# A helical minibinder against a phosphoribulokinase/uridine kinase domain-containing protein

The starting design is a 65-residue minibinder that lies against a mostly helical patch of its target, a phosphoribulokinase/uridine kinase domain-containing protein from Pseudomonadota.

Target sequence: MIEKDVERVCDLISSRRQVGGRTIVAIAGPPASGKSTLARLVVRSLNTQQDSAVPHATLVPMDGYHLDNRQLEARGSLARKGAPETFDAVGFCTAIKGLRSAEHEVFHPKFDRQLDMSIANAIAVHPETPIVVVEGNYLLMDDDPWRSLADVFTVSVFVSPTLEELVSRLQQRWIKHGFDPETALDRTTTNDLPNAELVIGNSRKADLTLNQNYTELGTHHVF

Starting design: MTLHEQMMQELLDLLIEMAHKRLGIYRRNKREGGTQAELDAEIDPLRAEFKRRARAIMEKYERMS

This is the structural model for those sequences.
């Protein structure tokens, strides 16, 4: 299942590669869509045919651009963490636009789930790396500042689970993190689902839309 | 299913129903060039409806236990 979608994305990238330029790929979708897993597998696949010290593809997740929790607390927005306004959206969009013309190594932050914070300069993008895969919820949003990315992406992919599947996954994530079901429902209702609905309802059409019903690659778990 | 599991399934079904309604409103508002204020005016009643109906479901199952 996911292996076929990885192949479809890689084939699209290959068909759209710009001669003499950097290919910037967007992999977008609501939270819990499986877009992060897809993005990692796409980058891995692109790099398996590479015999160079310079990666052929590098993954740049949007999650590294979360505002720090202390900023969110000062703004009264910690309960909304993950919403578009809880990211450094202008800084992210500026950094992604800069990738097309970068003539030196650049660095991006990476989000650390255990520390619940971004780690500065944790991702290096080599100037000779021809493909950068950008993964995040809001990459295709038709509102400023996200809209400013419209001309940056050579290829855009949107991962679109059914709303039923998405709601179920959002609820289950909180339960797996130790929340009782009623608290998980509250978290899903007040934050996760509004963010997901915004992405689904306000994203421009991607070059490829994937109907995802992923079982994780290399897992044999039965739901 | 336990009563608790039945309650949670009803709450999940309600959440899915409301999500479909909200998504329809978001898409129409975007398509028609609507303002944030116009969007909020359509969404806020649905939020209130969800809270009311969710409370009624929880109260129903409290009476059964």
């Amino acid at each position: 299942m996911i292996e076929k979608d990885v192949e479809r994305v890689c084939d699209l990238i290959s068909s759209r590669r710009q001669v003499g330029g950097r290919t910037i790929v967007a992999i977008a979708g609501p939270p819990a869509s499986g877009k992060s897993t897809l993005a990692r597998l796409v980058v891995r696949s692109l790099n398996t045919q590479q015999d160079s010290a310079v990666p052929h593809a590098t993954l740049v997740p949007m999650d590294g651009y979360h505002l720090d929790n202390r900023q969110l607390e000062a703004r009264g927005s910690l309960a909304r963490k993950g919403a578009p306004e809880t990211f450094d959206a202008v800084g992210f969009c500026t950094a992604i636009k800069g990738l097309r013309s970068a003539e030196h190594e650049v660095f991006h932050p990476k989000f650390d789930r255990q520390l619940d914070m971004s780690i500065a300069n944790a991702i290096a993008v080599h100037p000779e790396t021809p493909i950068v895969v950008v993964e995040g919820n809001y990459l295709l949003m038709d509102d400023d500042p996200w809209r400013s990315l419209a001309d940056v992406f050579t290829v855009s992919v949107f991962v679109s689970p059914t709303l039923e599947e998405l709601v179920s996954r959002l609820q289950q994530r909180w339960i797996k993190h130790g929340f009782d079901p009623e608290t998980a429902l509250d978290r899903t209702t007040t934050n996760d689902l509004p963010n997901a609905e915004l992405v689904i309802g306000n994203s421009r059409k991607a070059d490829l839309t994937l109907n995802q019903n992923y079982t994780e690659l290399g897992t044999h778990h039965v739901f | 299913m336990t009563l608790h599991e039945q309650m949670m399934q009803e709450l999940l079904d309600l959440l899915i129903e409301m999500a479909h309604k909200r998504l329809g409103i978001y898409r129409r508002n975007k398509r028609e060039g609507g303002t944030q204020a116009e969007l909020d005016a359509e969404i806020d009643p649905l939020r209130a409806e969800f809270k009311r109906r969710a409370r009624a479901i929880m109260e129903k199952y409290e009476r059964m236990s």

All structures here are computed, and each edit's effect is inferred from those predictions rather than measured.

The binder's first helix supplies most of the interface. Its Leu11, Leu12, Leu15, Ile16, Ala19 and Leu23 cover a hydrophobic surface formed by the target's Leu163, Val167, Leu185, Leu193 and Ile200. Binder Arg22 and Lys30 form salt bridges with target Glu197 and Asp142, respectively, while Phe50 reaches from the second helix to target Thr189. Each variant is made from, and compared with, the best design so far, called the incumbent.

## Around the target's Pro181 and Leu185

M8A leaves predicted affinity about the same. Binder Met8 rests against target Pro181, whereas the shorter alanine makes no lasting contact. That contact appears dispensable, and the starting design remains the incumbent.

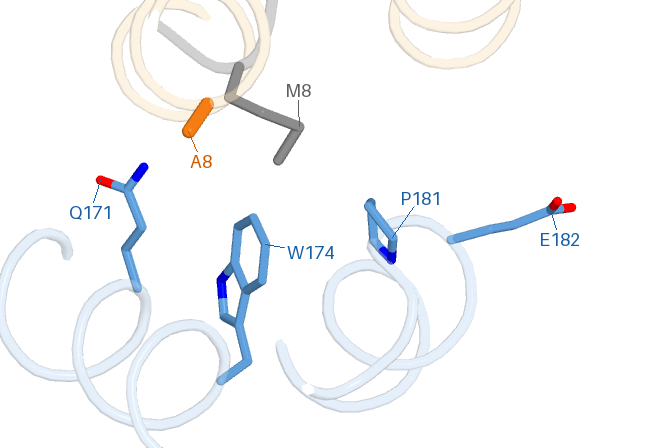
M8A near target Gln171, Trp174, Pro181 and Glu182, with the old side chain gray, the new one orange and target residues blue. Only one of the repeated predictions is pictured each time, with dashes for its possible hydrogen bonds; the text goes by what most predictions agree on, which may be fewer bonds.

L11K with R47H gives a far better predicted binder, which becomes the incumbent. Binder Lys11 keeps leucine's contact with target Leu185 and adds a salt bridge to Glu182, as its hydrocarbon stem and charged tip allow. Neither Arg47 nor His47 in the binder steadily touches the target here. The salt bridge is a tempting explanation, but the gain cannot be assigned to either edit alone.

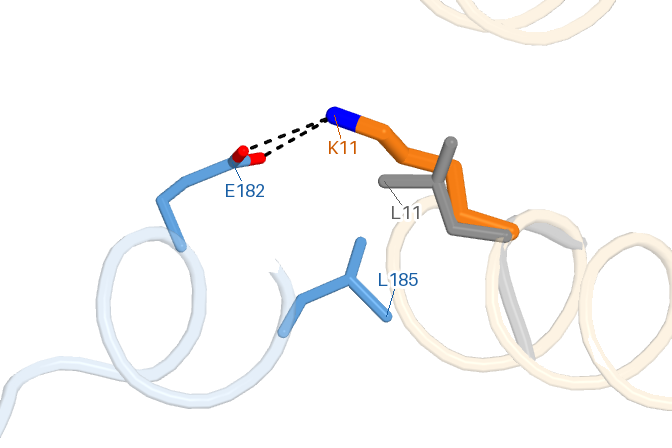
L11K beside target Glu182 and Leu185.

## Along the binding face

With L12S and A19L together, predicted affinity decreases sharply. In the incumbent, Leu12 touches target Gln171 and Leu185, and Ala19 sits against target Leu193. The variant cannot be placed reliably, so its contacts are unknown. Serine may give up useful hydrophobic surface, or leucine may crowd a space that fits alanine.

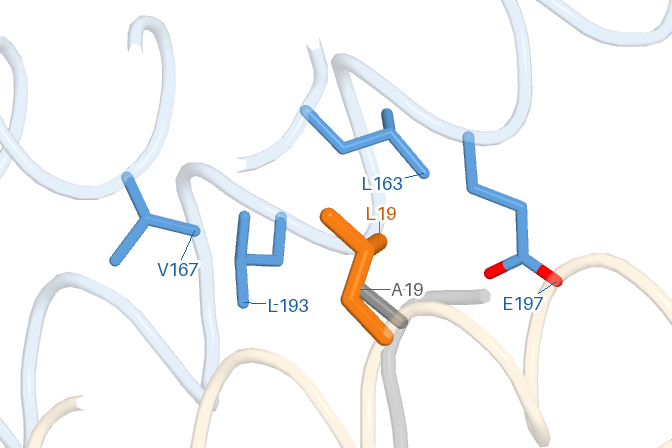
A19L among target Leu163, Val167, Leu193 and Glu197.

The pair R22Y and K30L is expected to hurt greatly. Binder Arg22 pairs with target Glu197, while binder Lys30 pairs with target Asp142 and hydrogen-bonds to Asn202. No trustworthy arrangement emerges for the variant, but neither replacement can form a salt bridge, so lost charge pairing is a plausible cause.

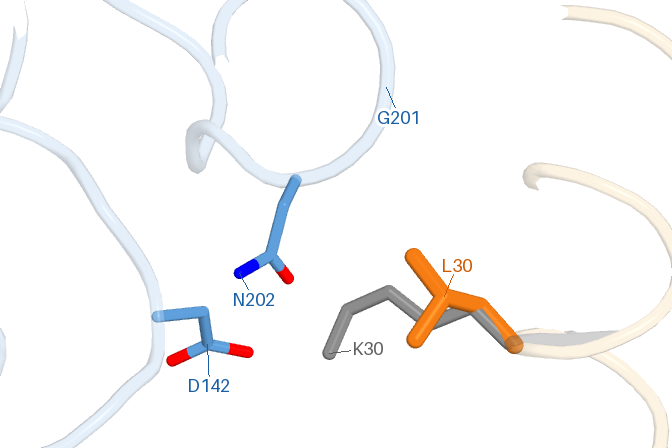
K30L, laid onto the earlier design's pose, near target Asp142, Gly201 and Asn202.

Combining M8L and F50S makes no appreciable difference to predicted affinity, and neither edit is kept. Like methionine, binder Leu8 touches target Pro181 and Glu182, though it trades Leu185 for Phe223. Binder Ser50 loses phenylalanine's contact with target Thr189. Either the ring contributes little here or the edits offset each other.

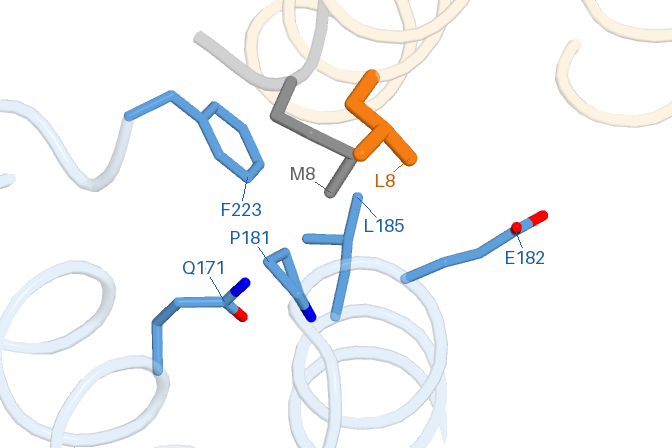
M8L with target Gln171, Pro181, Glu182, Leu185 and Phe223.

## The charged flanks

K11L plus R22K yields a poorer predicted binder. Binder Leu11 still meets target Leu185 but cannot pair with Glu182. Binder Lys22 preserves the salt bridge to target Glu197, although its amine offers less reach and fewer hydrogen bonds than arginine's broad guanidinium group. Either edit could be responsible, since a preserved contact need not be an equally good one.

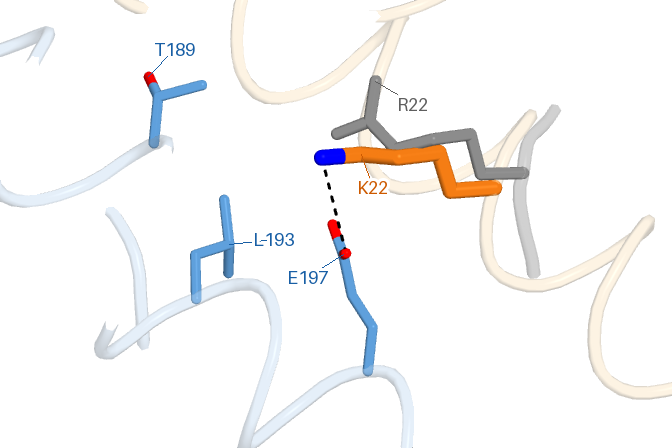
R22K near target Thr189, Leu193 and Glu197.

R27T alone causes a large decrease in predicted affinity. Binder Arg27 only grazes target Ile200 and Gly201, and threonine still brushes Gly201, so the contacts do not explain the result. One possibility is that threonine, branched next to the backbone, suits the helix less well.

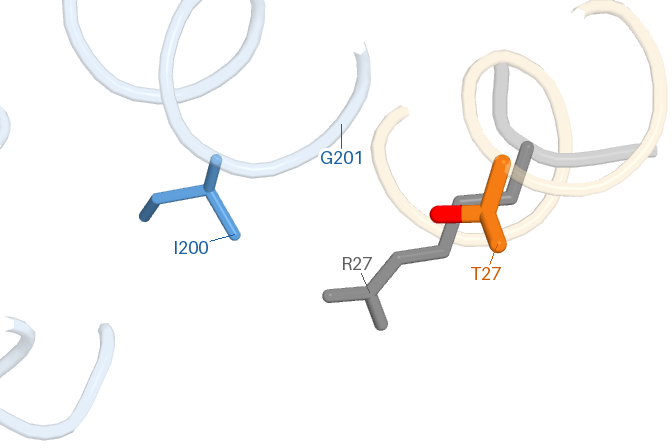
R27T beside target Ile200 and Gly201.

## Facing the target's Thr189 and Leu193

The variant carrying M7R and L15F is a far poorer predicted binder. The incumbent's Met7 only skims target Glu182, whereas its Leu15 nestles against target Thr189 and Leu193. The variant's position on the target is uncertain. A rigid ring may be too bulky for this central site, though the new arginine could also contribute.

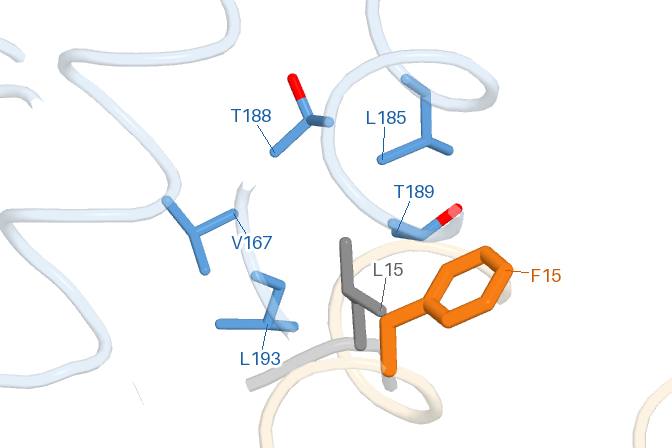
L15F among target Val167, Leu185, Thr188, Thr189 and Leu193.

With M18Y, predicted affinity increases. Binder Met18 has no persistent partner, but tyrosine lies against target Thr189 and Leu193, and its broad ring probably helps by covering more of that surface. Neighbours adjust too: binder Leu15 gains target Val167 and Gln171, binder Leu12 gains target Ser168, and binder Met8 and Lys11 leave target Leu185. Tyr18 joins Lys11 and His47 in the incumbent.

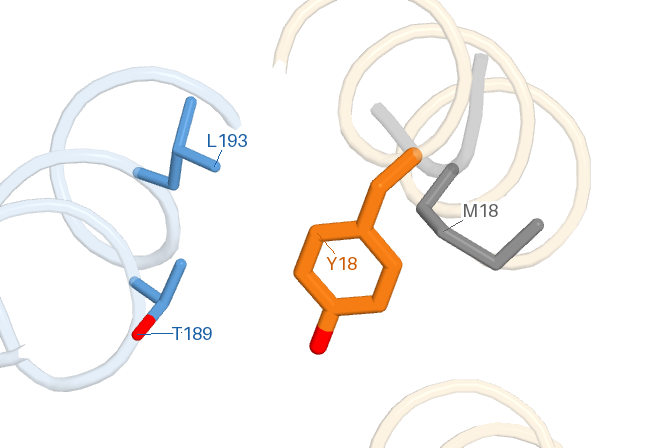
M18Y beside target Thr189 and Leu193.

F50P is expected to hurt binding. Binder Phe50 touches target Leu185 and Thr189, and proline holds neither. The binder also shifts, drawing its Leu12 away from target Ser168 and its Leu15 away from target Val167 and Gln171. Because serine was tolerated here in an earlier pair of edits, the cause may be less the missing ring than proline's tendency to disrupt a helix.

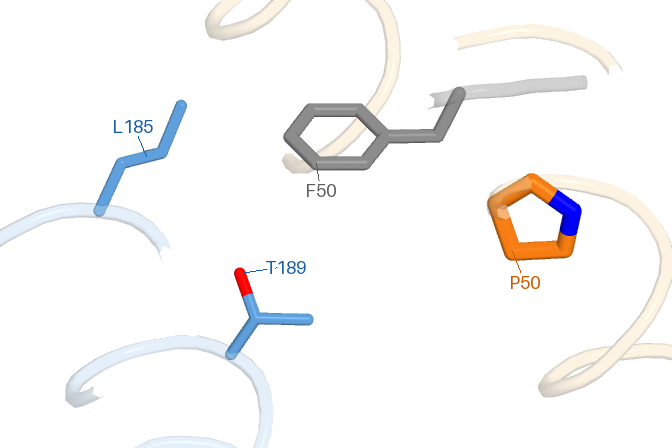
F50P near target Leu185 and Thr189.

## Along the target helix bearing Leu163 and Val167

Together, L12H and L23I decrease predicted affinity. Binder His12 retains leucine's contact with target Ser168. Binder Ile23 still meets target Glu197 and Ile200 but no longer reaches Leu163. That lost hydrophobic contact may matter, as may the more polar histidine, and this variant does not separate them.

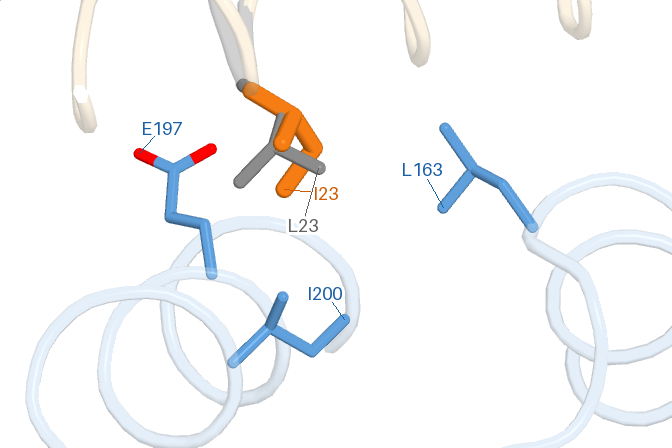
L23I with target Leu163, Glu197 and Ile200.

I16L makes a poorer predicted binder. Both side chains touch target Glu164, but leucine exchanges target Val167 for Leu163, and binder Leu12 loses target Ser168. Leucine and isoleucine are isomers, so the result suggests that the position of the branch matters for fitting this surface.

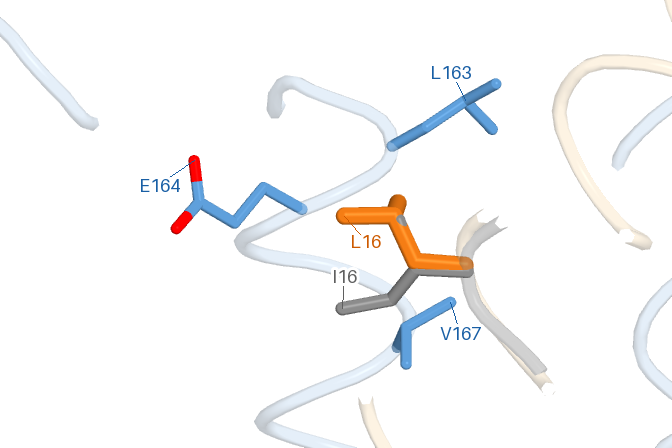
I16L beside target Leu163, Glu164 and Val167.

## The surface around the target's Leu185

K11L, this time alone, increases predicted affinity and is carried forward. In the Tyr18 incumbent, Lys11 no longer has a stable target partner, while leucine restores hydrophobic contact with target Leu185. Elsewhere, binder Met8 reaches target Ile175, binder His47 hydrogen-bonds to target Thr189, and binder Arg55 pairs with target Glu182.

This casts the earlier pairs differently. R47H may have driven the gain seen with L11K, and R22K the loss seen with K11L. Alternatively, Tyr18 may have changed which residue suits position 11.

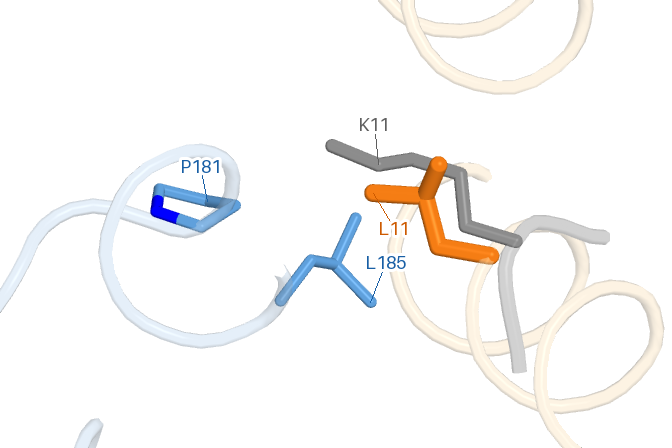
K11L near target Pro181 and Leu185.

A54V with R55K leaves predicted affinity essentially level, so the incumbent stays. Binder Val54 makes fuller contact with target Leu185 than alanine does, and binder Leu15 gains target Thr188. However, binder Lys55 lacks arginine's salt bridge to target Glu182, and binder His47 loses its hydrogen bond. These changes may cancel, or each may be minor.

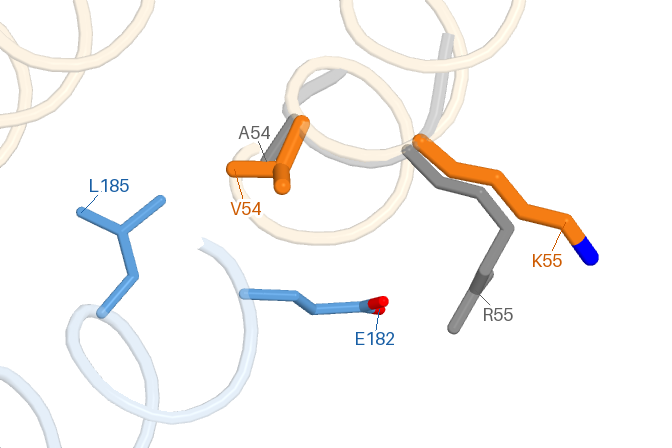
A54V and R55K with target Glu182 and Leu185.

L15A is expected to hurt. Binder Leu15 fits against target Val167, Gln171 and Leu185, whereas alanine scarcely reaches Val167 and Leu185. Binder Leu11 also loses target Leu185, and binder His47 loses its bond to target Thr189. Leucine seems both to fill space and to steady the surrounding contacts.

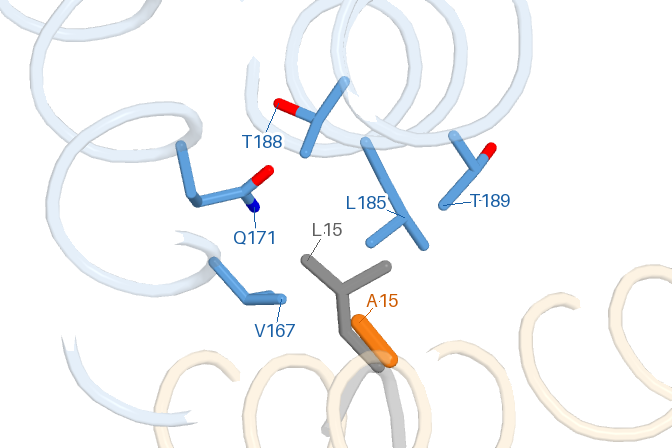
L15A among target Val167, Gln171, Leu185, Thr188 and Thr189.

## The whole interface

The best design overall is the variant made by K11L alone. With position 11 back to leucine, it differs from the start only by M18Y and R47H. It is a far better predicted binder than the starting design, and its interface is modelled with confidence.

Final design: MTLHEQMMQELLDLLIEYAHKRLGIYRRNKREGGTQAELDAEIDPLHAEFKRRARAIMEKYERMS

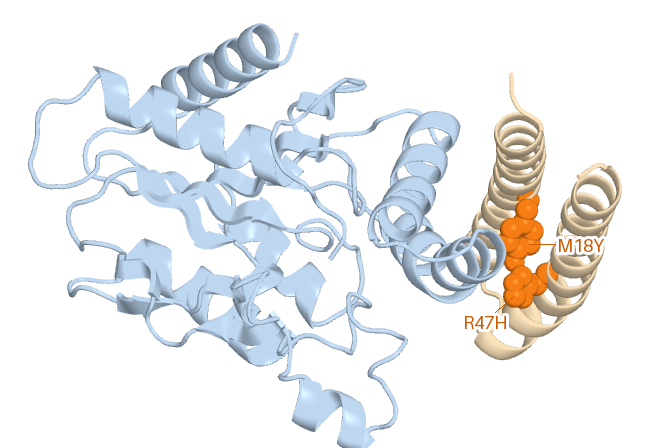
The final complex, with the target pale blue, the binder pale orange and the side chains that differ from the start as orange spheres.

The predictions favor a closely fitted hydrophobic face on the binder's first helix. Single edits support Leu15 at the centre, Ile16 against target Val167, Tyr18 over target Thr189 and Leu193, and, with that tyrosine present, Leu11 against target Leu185. Paired edits suggest, less firmly, keeping the binder's Leu12, Leu23 and small Ala19.

Around that face, the favored design places Arg22 by target Glu197, Lys30 by target Asn202 and His47 by target Thr189, though none was tested alone. It also keeps Arg27, despite its slight contact. Binder positions 8, 54 and 55 appear more forgiving. The predictions disfavor proline at binder position 50, threonine at 27, shrinking Leu15 and swapping Ile16 for leucine, and probably also extra bulk at 15 or 19 and loss of the positive charges at 22 and 30.